# Engineering an antibody Fv against a FeoA-like protein

The target was a ferrous iron transporter FeoA-like domain-containing protein from Bacteroidota.

Target sequence, whose residues are cited without a prefix: MATVIDLEHGQKGIIREFTGITLPIKLLELGCLPGNILELIQVAPFKDPIYINVNGSHIAIRRSLARQIELDIIEDSMGV

Starting Fv, numbered sequentially along its heavy (H:) and light (L:) chains: VH: QITLKESGPTLVKPTQTLTLTCTFSGFPLTKPLLEMSWIRQPPGKALEWLASINYNDQKVYNPSLKSRLTVTKDTSKNQVVLTMTNMDPVDTATYYCARWDAGGFDYWGQGTLVTVSS VL: DIQMTQSPSSLSTSVGDRVTITCRASQDITDNLAWYQQKPGKAPKLLIYDATSLESGVASRFSGSGSGTDFTFTISSLQPEDVATYFCQQDYTNSPTFGQGTKLEIK

Here is the predicted structure of the unmutated complex.
Amino acid sequence: MATVIDLEHGQKGIIREFTGITLPIKLLELGCLPGNILELIQVAPFKDPIYINVNGSHIAIRRSLARQIELDIIEDSMGV
Amino acid sequence: QITLKESGPTLVKPTQTLTLTCTFSGFPLTKPLLEMSWIRQPPGKALEWLASINYNDQKVYNPSLKSRLTVTKDTSKNQVVLTMTNMDPVDTATYYCARWDAGGFDYWGQGTLVTVSS
Amino acid sequence: DIQMTQSPSSLSTSVGDRVTITCRASQDITDNLAWYQQKPGKAPKLLIYDATSLESGVASRFSGSGSGTDFTFTISSLQPEDVATYFCQQDYTNSPTFGQGTKLEIK
């Protein structure tokens, strides 16, 4: 199953149902919920944390948390 | 199936330039958290990272060796190339190509022993 | 450069024993640490990433713990096939560095 760490730069995915994980409440409040779109903005210069956009919020998440967020990757979200 | 394979000379004379090629398959180099790296290991000694290159052609070099190293890639051939100038007997080592994936070197080539001697 | 110092440098113990190897970073590296196994003549094999996460296909007797500067690698019950050298590696910076290794042998 693809997760946030599998995104290409600028690529988007639809957040899947959470099975067996609990996200921090702050992320849920910012809109990290199943069905919402998550976009990879960039990776920090030292490759952790990862900067994402959810509901217009730009948030930094640790690589370890990012690999727990499963996505349906939107194939044509890349402008390549 | 992901594979990595190093190719190049196994014997190099002092002062010569070493060129090694890593040919990889089974994945595209397109994710920001993927890098291709060169890592060497002198016999009986610790691993030493040499250089990395990512999908966007960004390159990072070991600071102690930076003046001697060049890493390039050819995406159309799935190849990463290391060039190391002014070889010396202390550079005798097994040279590995490895893939870094989001926190670890998860795939390695078999390695190629490069001996530097007259 | 972040130095990674492993302890002990070698270890000889019996099948079934619990094995503990430590790794100390010269600065805080959060949890950006990996552990590798290397058998003679072979490339390293990734066992653990992000200090505690077990790589897919790796036996559950292997585990990692720690954060910051002090990290521990554990084999809960040593098996004959675990004879190898074990390395830690930081990826906190763009210039990853490796520990000098711990050679594990069976008595």

All structures and binding outcomes described here were computed, and none was measured.

## Trial 1

The first mutation was N to K at position L:32, where the asparagine in CDR-L1 had hydrogen-bonded to target D48. The variant was predicted to outperform the starting design and became the template, the design on which further mutations were made.

The lysine formed a salt bridge with D48 and lay against R63. Pairing with the acid probably outweighed both the repulsion from R63 and the loss of bonds from L:T30 and L:D31 to R62.

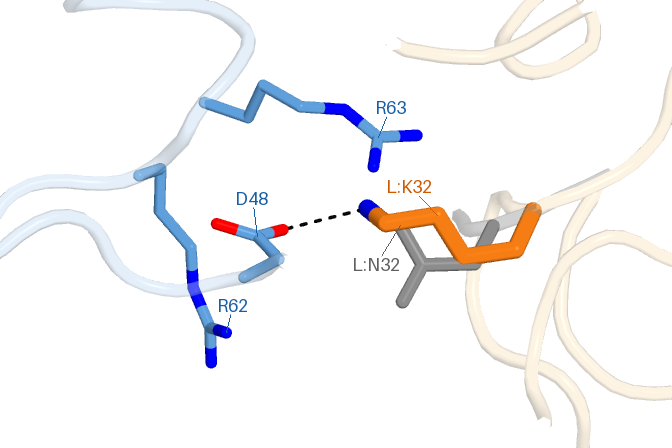
N to K at position L:32, with the old side chain gray, the new one orange, and target D48, R62 and R63 blue. In every panel, a dashed line is a polar contact in that particular model; the text counts only contacts that most of the models share.

## Trial 2

E to V at position H:35 replaced a CDR-H1 glutamate that had formed a salt bridge with target K47. Predicted affinity was severely compromised, and the template was kept.

The variant could not be placed reliably on the target. Valine cannot pair with lysine, so this template may have depended on the salt bridge to hold its orientation.

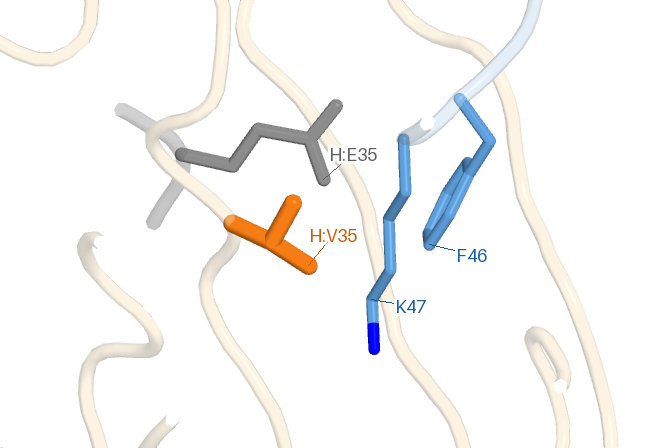
E to V at position H:35, with target F46 and K47.

## Trial 3

Four mutations were combined: P to S at position H:28, T to K at H:30, G to V at H:103 and T to S at L:93. H:T30 had hydrogen-bonded to E8, H:G103 had grazed R63 and R67, and the others had made no lasting contact. The outcome was a predicted gain in binding, and all four entered the template.

H:K30 lay against E8 and made a backbone-to-backbone hydrogen bond with H9, while H:V103 met the helical residues S64 and R67. L:S93 brushed F46, and H:S28 stayed free. The Fv also shifted, bringing H:L33 onto V4 and L40 and H:E35 onto P45, while H:E35 and H:W100 let go of K47. Better nonpolar packing may explain the gain, but no single mutation could be credited.

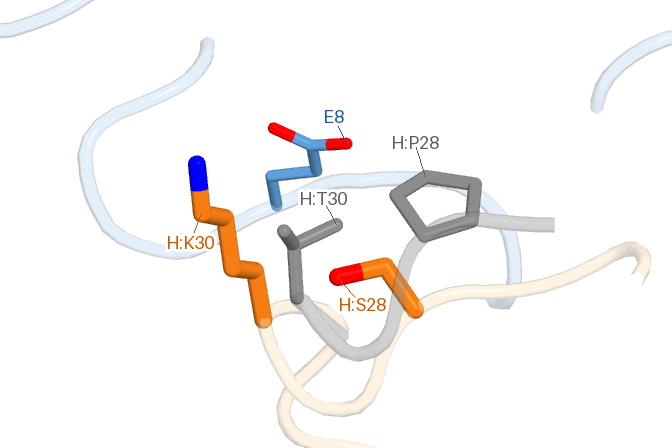
T to K at position H:30 and P to S at H:28, with target E8.

## Trial 4

This trial joined E to Y at position H:35, A to G at H:102, K to N at L:32 and P to L at L:96. H:E35 had contacted P45, the F46 backbone and R63; the others had touched R63, D48 and F46, respectively. Modelled binding fell far below that of the template, which was retained.

H:Y35 kept only the P45 contact, and L:N32 had no steady partner. H:G102 made a backbone hydrogen bond to R63, and L:L96 still met F46. Losing the salt bridges to D48 and R63 may have contributed, as may tyrosine's bulk.

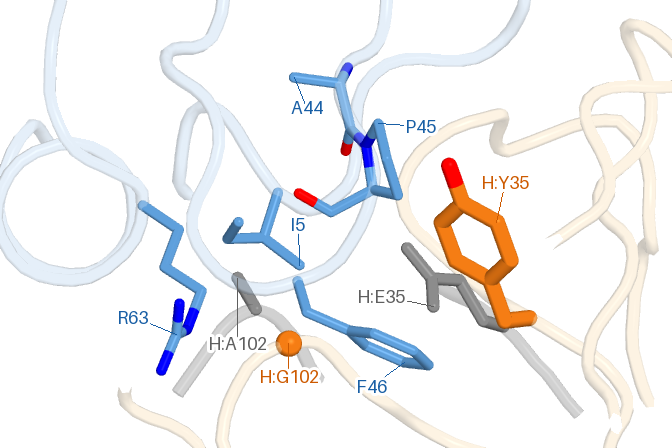
E to Y at position H:35 and A to G at H:102, with target P45, F46 and R63.

## Trial 5

E to Q at position L:55 neutralized a CDR-L2 residue that had formed a salt bridge with R67. The mutation roughly preserved predicted binding and was not adopted.

The glutamine hydrogen-bonded to R67, and H:Q58 gained contact with A44. A neutral polar partner of the same length apparently sufficed here.

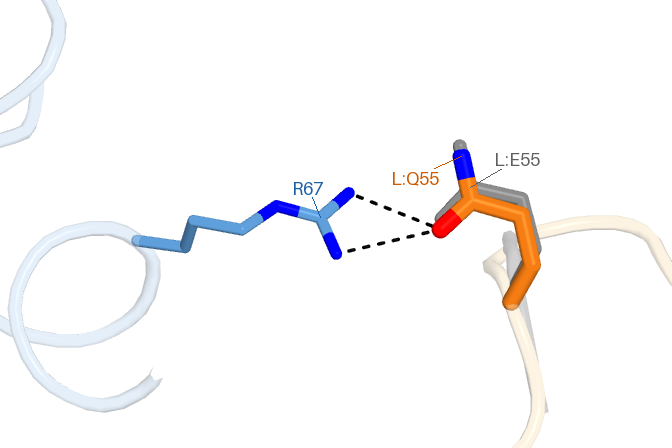
E to Q at position L:55, with target R67.

## Trial 6

L to H at position H:34 altered a CDR-H1 residue that had only skimmed I5. The template was predicted to remain by far the better binder and was kept.

The histidine lightly touched I5 and D6, but the Fv shifted, parting H:K30 from H9 and H:L33 from V4 and L40. The leucine probably supported the loop shape that positioned its neighbors.

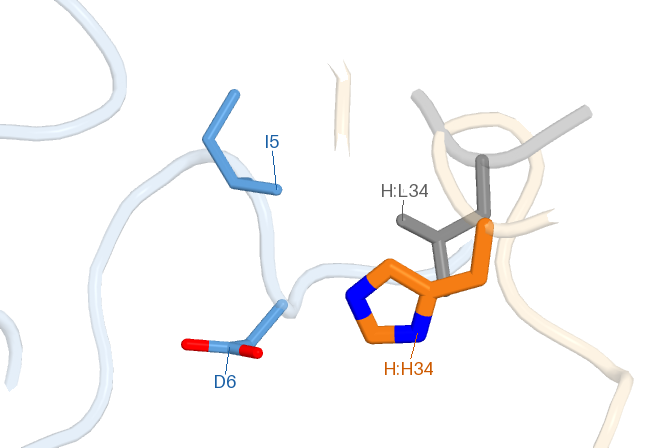
L to H at position H:34, with target I5 and D6.

## Trial 7

The mutations were L to I at position H:34, W to L at H:100, E to D at L:55 and P to R at L:96. H:L34 had grazed I5, L:E55 had paired with R67, and both H:W100 and L:P96 had rested against F46. Computed affinity was greatly reduced, and the set was discarded.

L:D55 kept the salt bridge and H:I34 still grazed I5, but neither H:L100 nor L:R96 packed against F46, and the arginine lay near the positive K47. The Fv moved, and CDR-H1 lost contacts with V4, H9 and L40. Poorer packing around F46 and charge repulsion were plausible causes.

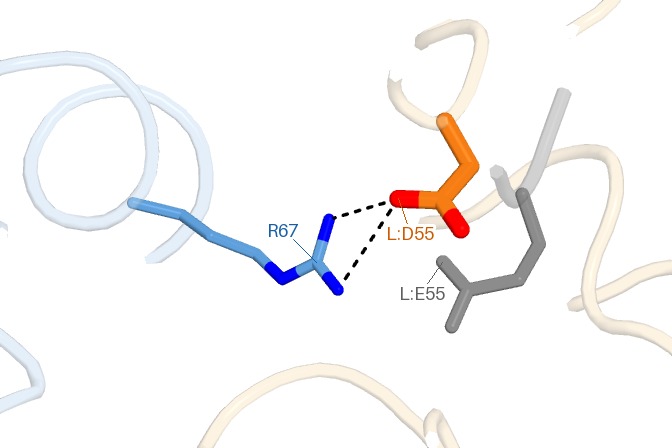
E to D at position L:55, with target R67.

## Trial 8

S to G at position H:37 was combined with N to G at H:54, V to I at H:103 and E to D at L:55. H:S37 had brushed F46, H:N54 had met P45, H:V103 had lain against S64 and R67, and L:E55 had paired with R67. The outcome was a large predicted loss of binding, so the template stood.

Neither glycine held a contact, whereas H:I103 touched R63 and R67 and L:D55 kept its salt bridge. CDR-H1 again lost contacts with V4, H9 and L40. The glycines may have loosened the surface facing P45 and F46, although their effects were not isolated.

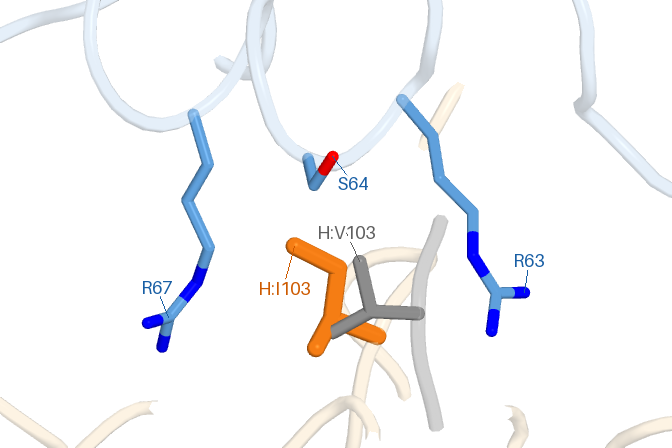
V to I at position H:103, with target R63, S64 and R67.

## Trial 9

This variant carried L to W at position H:33, V to L at H:60, K to E at L:32 and D to H at L:50. H:L33 had nestled among V4, I5, L40, V43 and I50, and H:V60 had touched P45 and F46. L:K32 had paired with D48, and L:D50 had bonded to R62 and S64. Predicted binding dropped sharply against the template, and none was kept.

No dependable model of the complex emerged. Tryptophan may have been too large for the hydrophobic patch, and the light-chain mutations removed charges that had complemented the target.

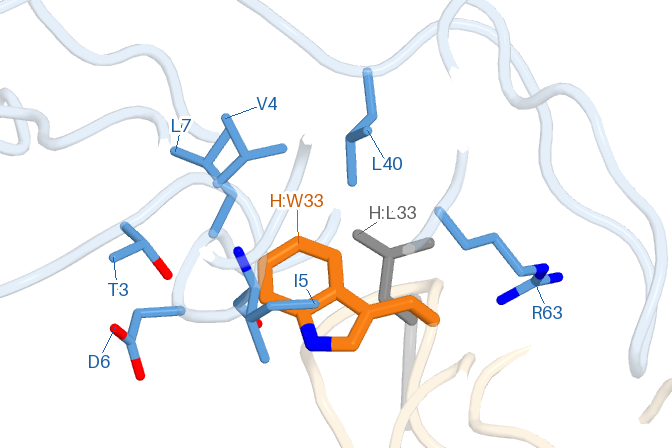
L to W at position H:33, overlaid on the template's pose, with target V4, I5, L40 and nearby residues.

## Trial 10

L to Y at position H:33 accompanied A to Q at H:102, V to A at H:103 and P to N at L:96. H:L33 had occupied the hydrophobic patch, H:A102 had touched R63, H:V103 had met S64 and R67, and L:P96 had met F46. Built into the template, these mutations greatly weakened modelled binding and were dropped.

The binding geometry was too uncertain to assign contacts. Each mutation changed the size or polarity of a nonpolar contact residue, so several could have contributed.

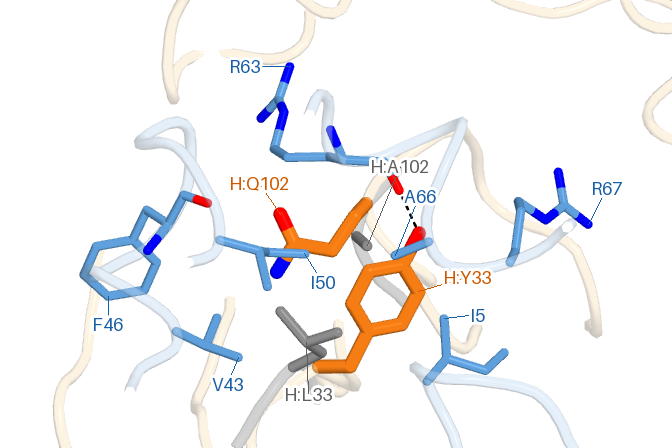
L to Y at position H:33 and A to Q at H:102, with target I5, V43, I50 and R63.

## Trial 11

The mutations were K to T at position H:31, Q to I at H:58, E to D at L:55 and N to R at L:94. H:K31 had paired with D6 and touched E8; the others had contacted P45, R67 and F46, respectively. The template was expected to be much the better binder and stayed in place.

This variant had no reliable placement either. Removing the charge facing D6, or adding one beside F46, may have been responsible.

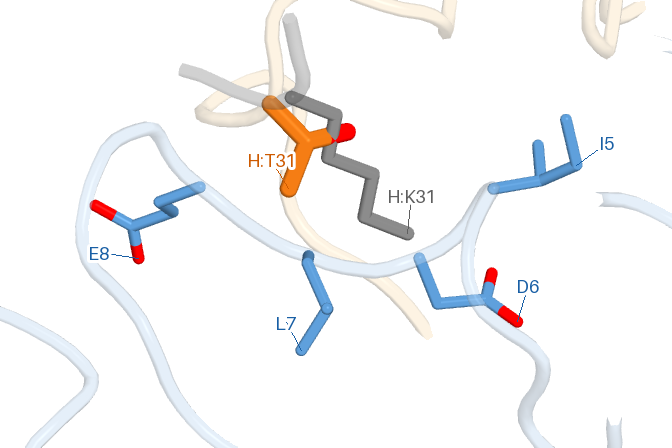
K to T at position H:31, with target I5, D6, L7 and E8.

## Trial 12

E to V at position H:35 was tried in the current template, where the glutamate had touched P45, hydrogen-bonded to the F46 backbone and paired with R63. Predicted affinity improved, and the variant became the template.

The valine packed against P45 and F46. H:W100 and H:A102 gained contacts with R63, and H:Q58 reached A44. The same mutation had fared very badly in trial 2, when the glutamate still paired with K47. The shift in trial 3 had probably made that charge dispensable and left a site better suited to a small nonpolar side chain.

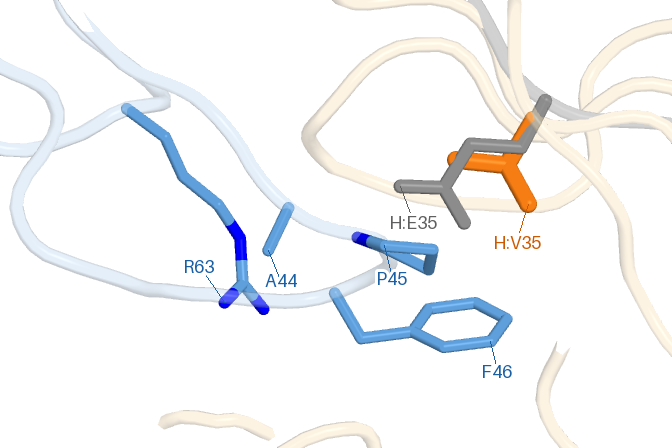
E to V at position H:35, with target A44, P45, F46 and R63.

## Trial 13

This trial combined K to Y at position H:31, Y to R at H:55, W to D at H:100 and N to V at L:94. H:K31 had paired with D6, H:Y55 had touched H9, H:W100 had met F46 and R63, and L:N94 had met F46. The result was a large loss of computed binding, leaving the template unchanged.

H:Y31 lay against D6 and E8 without a salt bridge, H:R55 only grazed H9, H:D100 had no steady partner, and L:V94 met K47. Reduced packing around F46 and the lost D6 pairing probably outweighed a new salt bridge between H:K30 and E8.

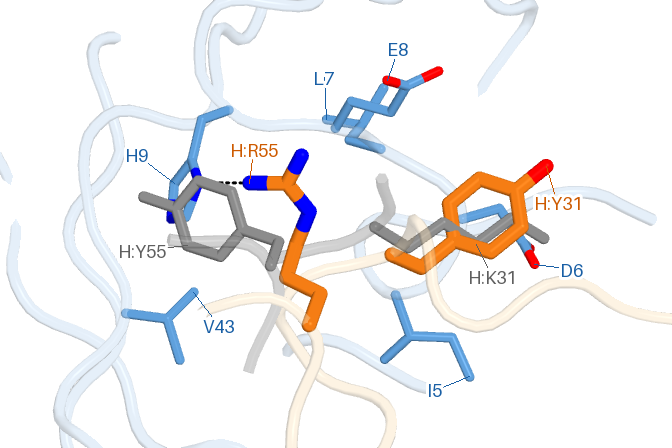
K to Y at position H:31 and Y to R at H:55, with target D6, E8 and H9.

## Trial 14

L to V at position H:33 shortened the side chain that had contacted V4, I5, L40, V43 and I50. Predicted binding fell steeply relative to the template, and leucine was retained.

The valine reached only I5. Although still hydrophobic, it was apparently too short to fill the patch.

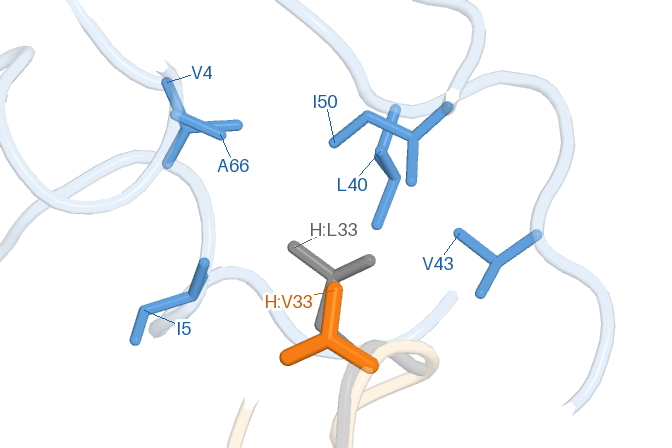
L to V at position H:33, with target V4, I5, L40, V43 and I50.

## Trial 15

K to N at position L:32 restored the starting residue in place of a lysine that had paired with D48, touched R63 and lain close to R62. The mutation loosened modelled binding and was not carried forward.

The asparagine hydrogen-bonded to R62 but did not engage D48. As in trial 1, the salt bridge seemed worth its cost in nearby repulsion.

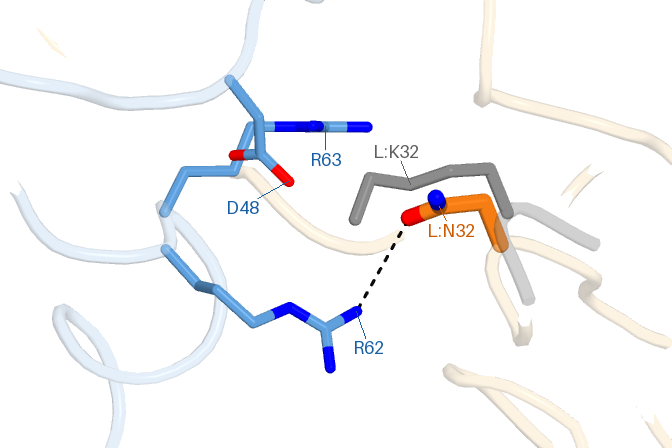
K to N at position L:32, with target D48, R62 and R63.

## Trial 16

A to G at position H:102 removed the methyl group of a CDR-H3 residue that had held R63 through packing and a backbone hydrogen bond. The template was predicted to be the better binder and was kept.

The glycine scarcely reached R63, and L:K32 and L:D91 each lost a contact with that arginine. The methyl group probably steadied both the loop and R63.

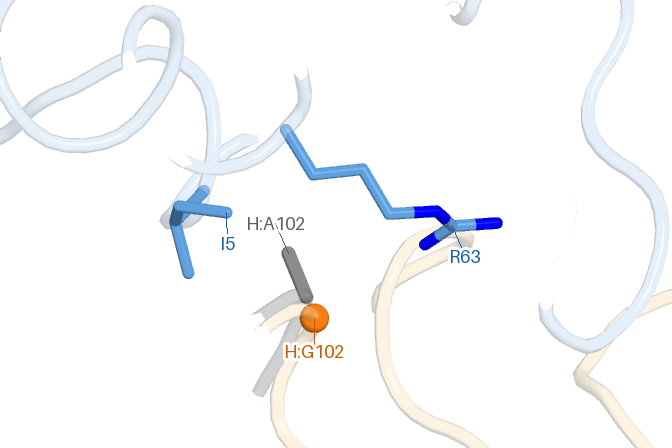
A to G at position H:102, with target I5 and R63.

## Trial 17

A to Q at position H:102 put a longer, polar side chain where alanine had held R63. Predicted affinity was badly compromised, and alanine stayed.

The glutamine touched I50 and R63 but lacked the backbone hydrogen bond. H:V35 and H:N54 lost P45, and H:Q58 lost A44, suggesting that the added bulk pushed the heavy chain off that target loop.

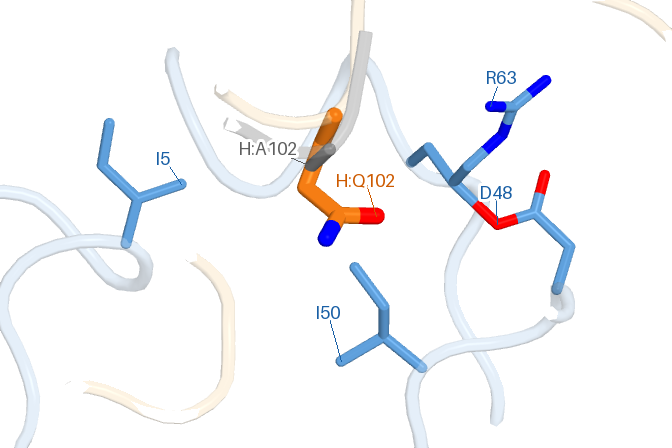
A to Q at position H:102, with target I5, D48, I50 and R63.

## The final design and what the target favors

The best design came from trial 12 and was predicted to bind far better than the start, with a confidently modelled interface. Its new residues were H:S28, H:K30, H:V35, H:V103, L:K32 and L:S93.

Final sequence: VH: QITLKESGPTLVKPTQTLTLTCTFSGFSLKKPLLVMSWIRQPPGKALEWLASINYNDQKVYNPSLKSRLTVTKDTSKNQVVLTMTNMDPVDTATYYCARWDAVGFDYWGQGTLVTVSS VL: DIQMTQSPSSLSTSVGDRVTITCRASQDITDKLAWYQQKPGKAPKLLIYDATSLESGVASRFSGSGSGTDFTFTISSLQPEDVATYFCQQDYSNSPTFGQGTKLEIK

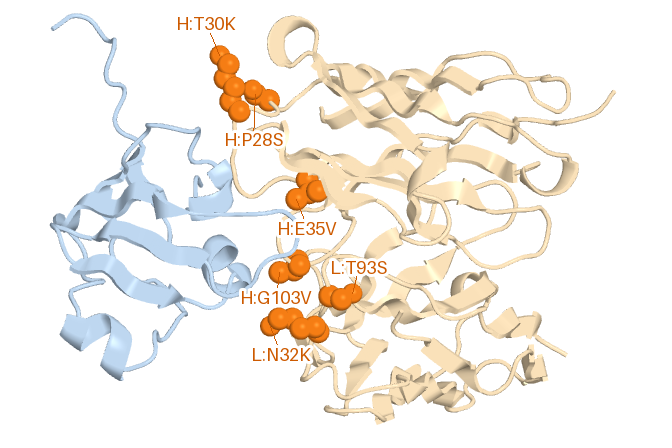
The final complex, with the target pale blue, the binder pale orange and side chains that differ from the start as orange spheres.

The predictions favored close nonpolar packing at two sites. Leucine at H:33 fitted the patch formed by V4, I5, L40, V43 and I50. Target F46 was surrounded by largely nonpolar residues, including H:W49, H:V60, H:W100, H:F105 and L:P96. Valine at H:35 helped there, but only in the template that had already shifted away from K47.

Around these sites, the predictions favored complementary charges: lysines at H:31 and L:32 for D6 and D48, and aspartates at L:31 and L:50 for R62, at L:91 for R63 and at H:101 for R67. Of these, only L:32 was tested alone. Position L:55 accepted glutamate or glutamine, while H:102 did best with alanine against R63.

The single mutations argued against shortening H:L33, placing histidine at H:34, or replacing H:A102 with glycine or glutamine. Aromatic residues at H:33 and new charges around F46 also appeared unfavorable, although that evidence came only from combined mutations.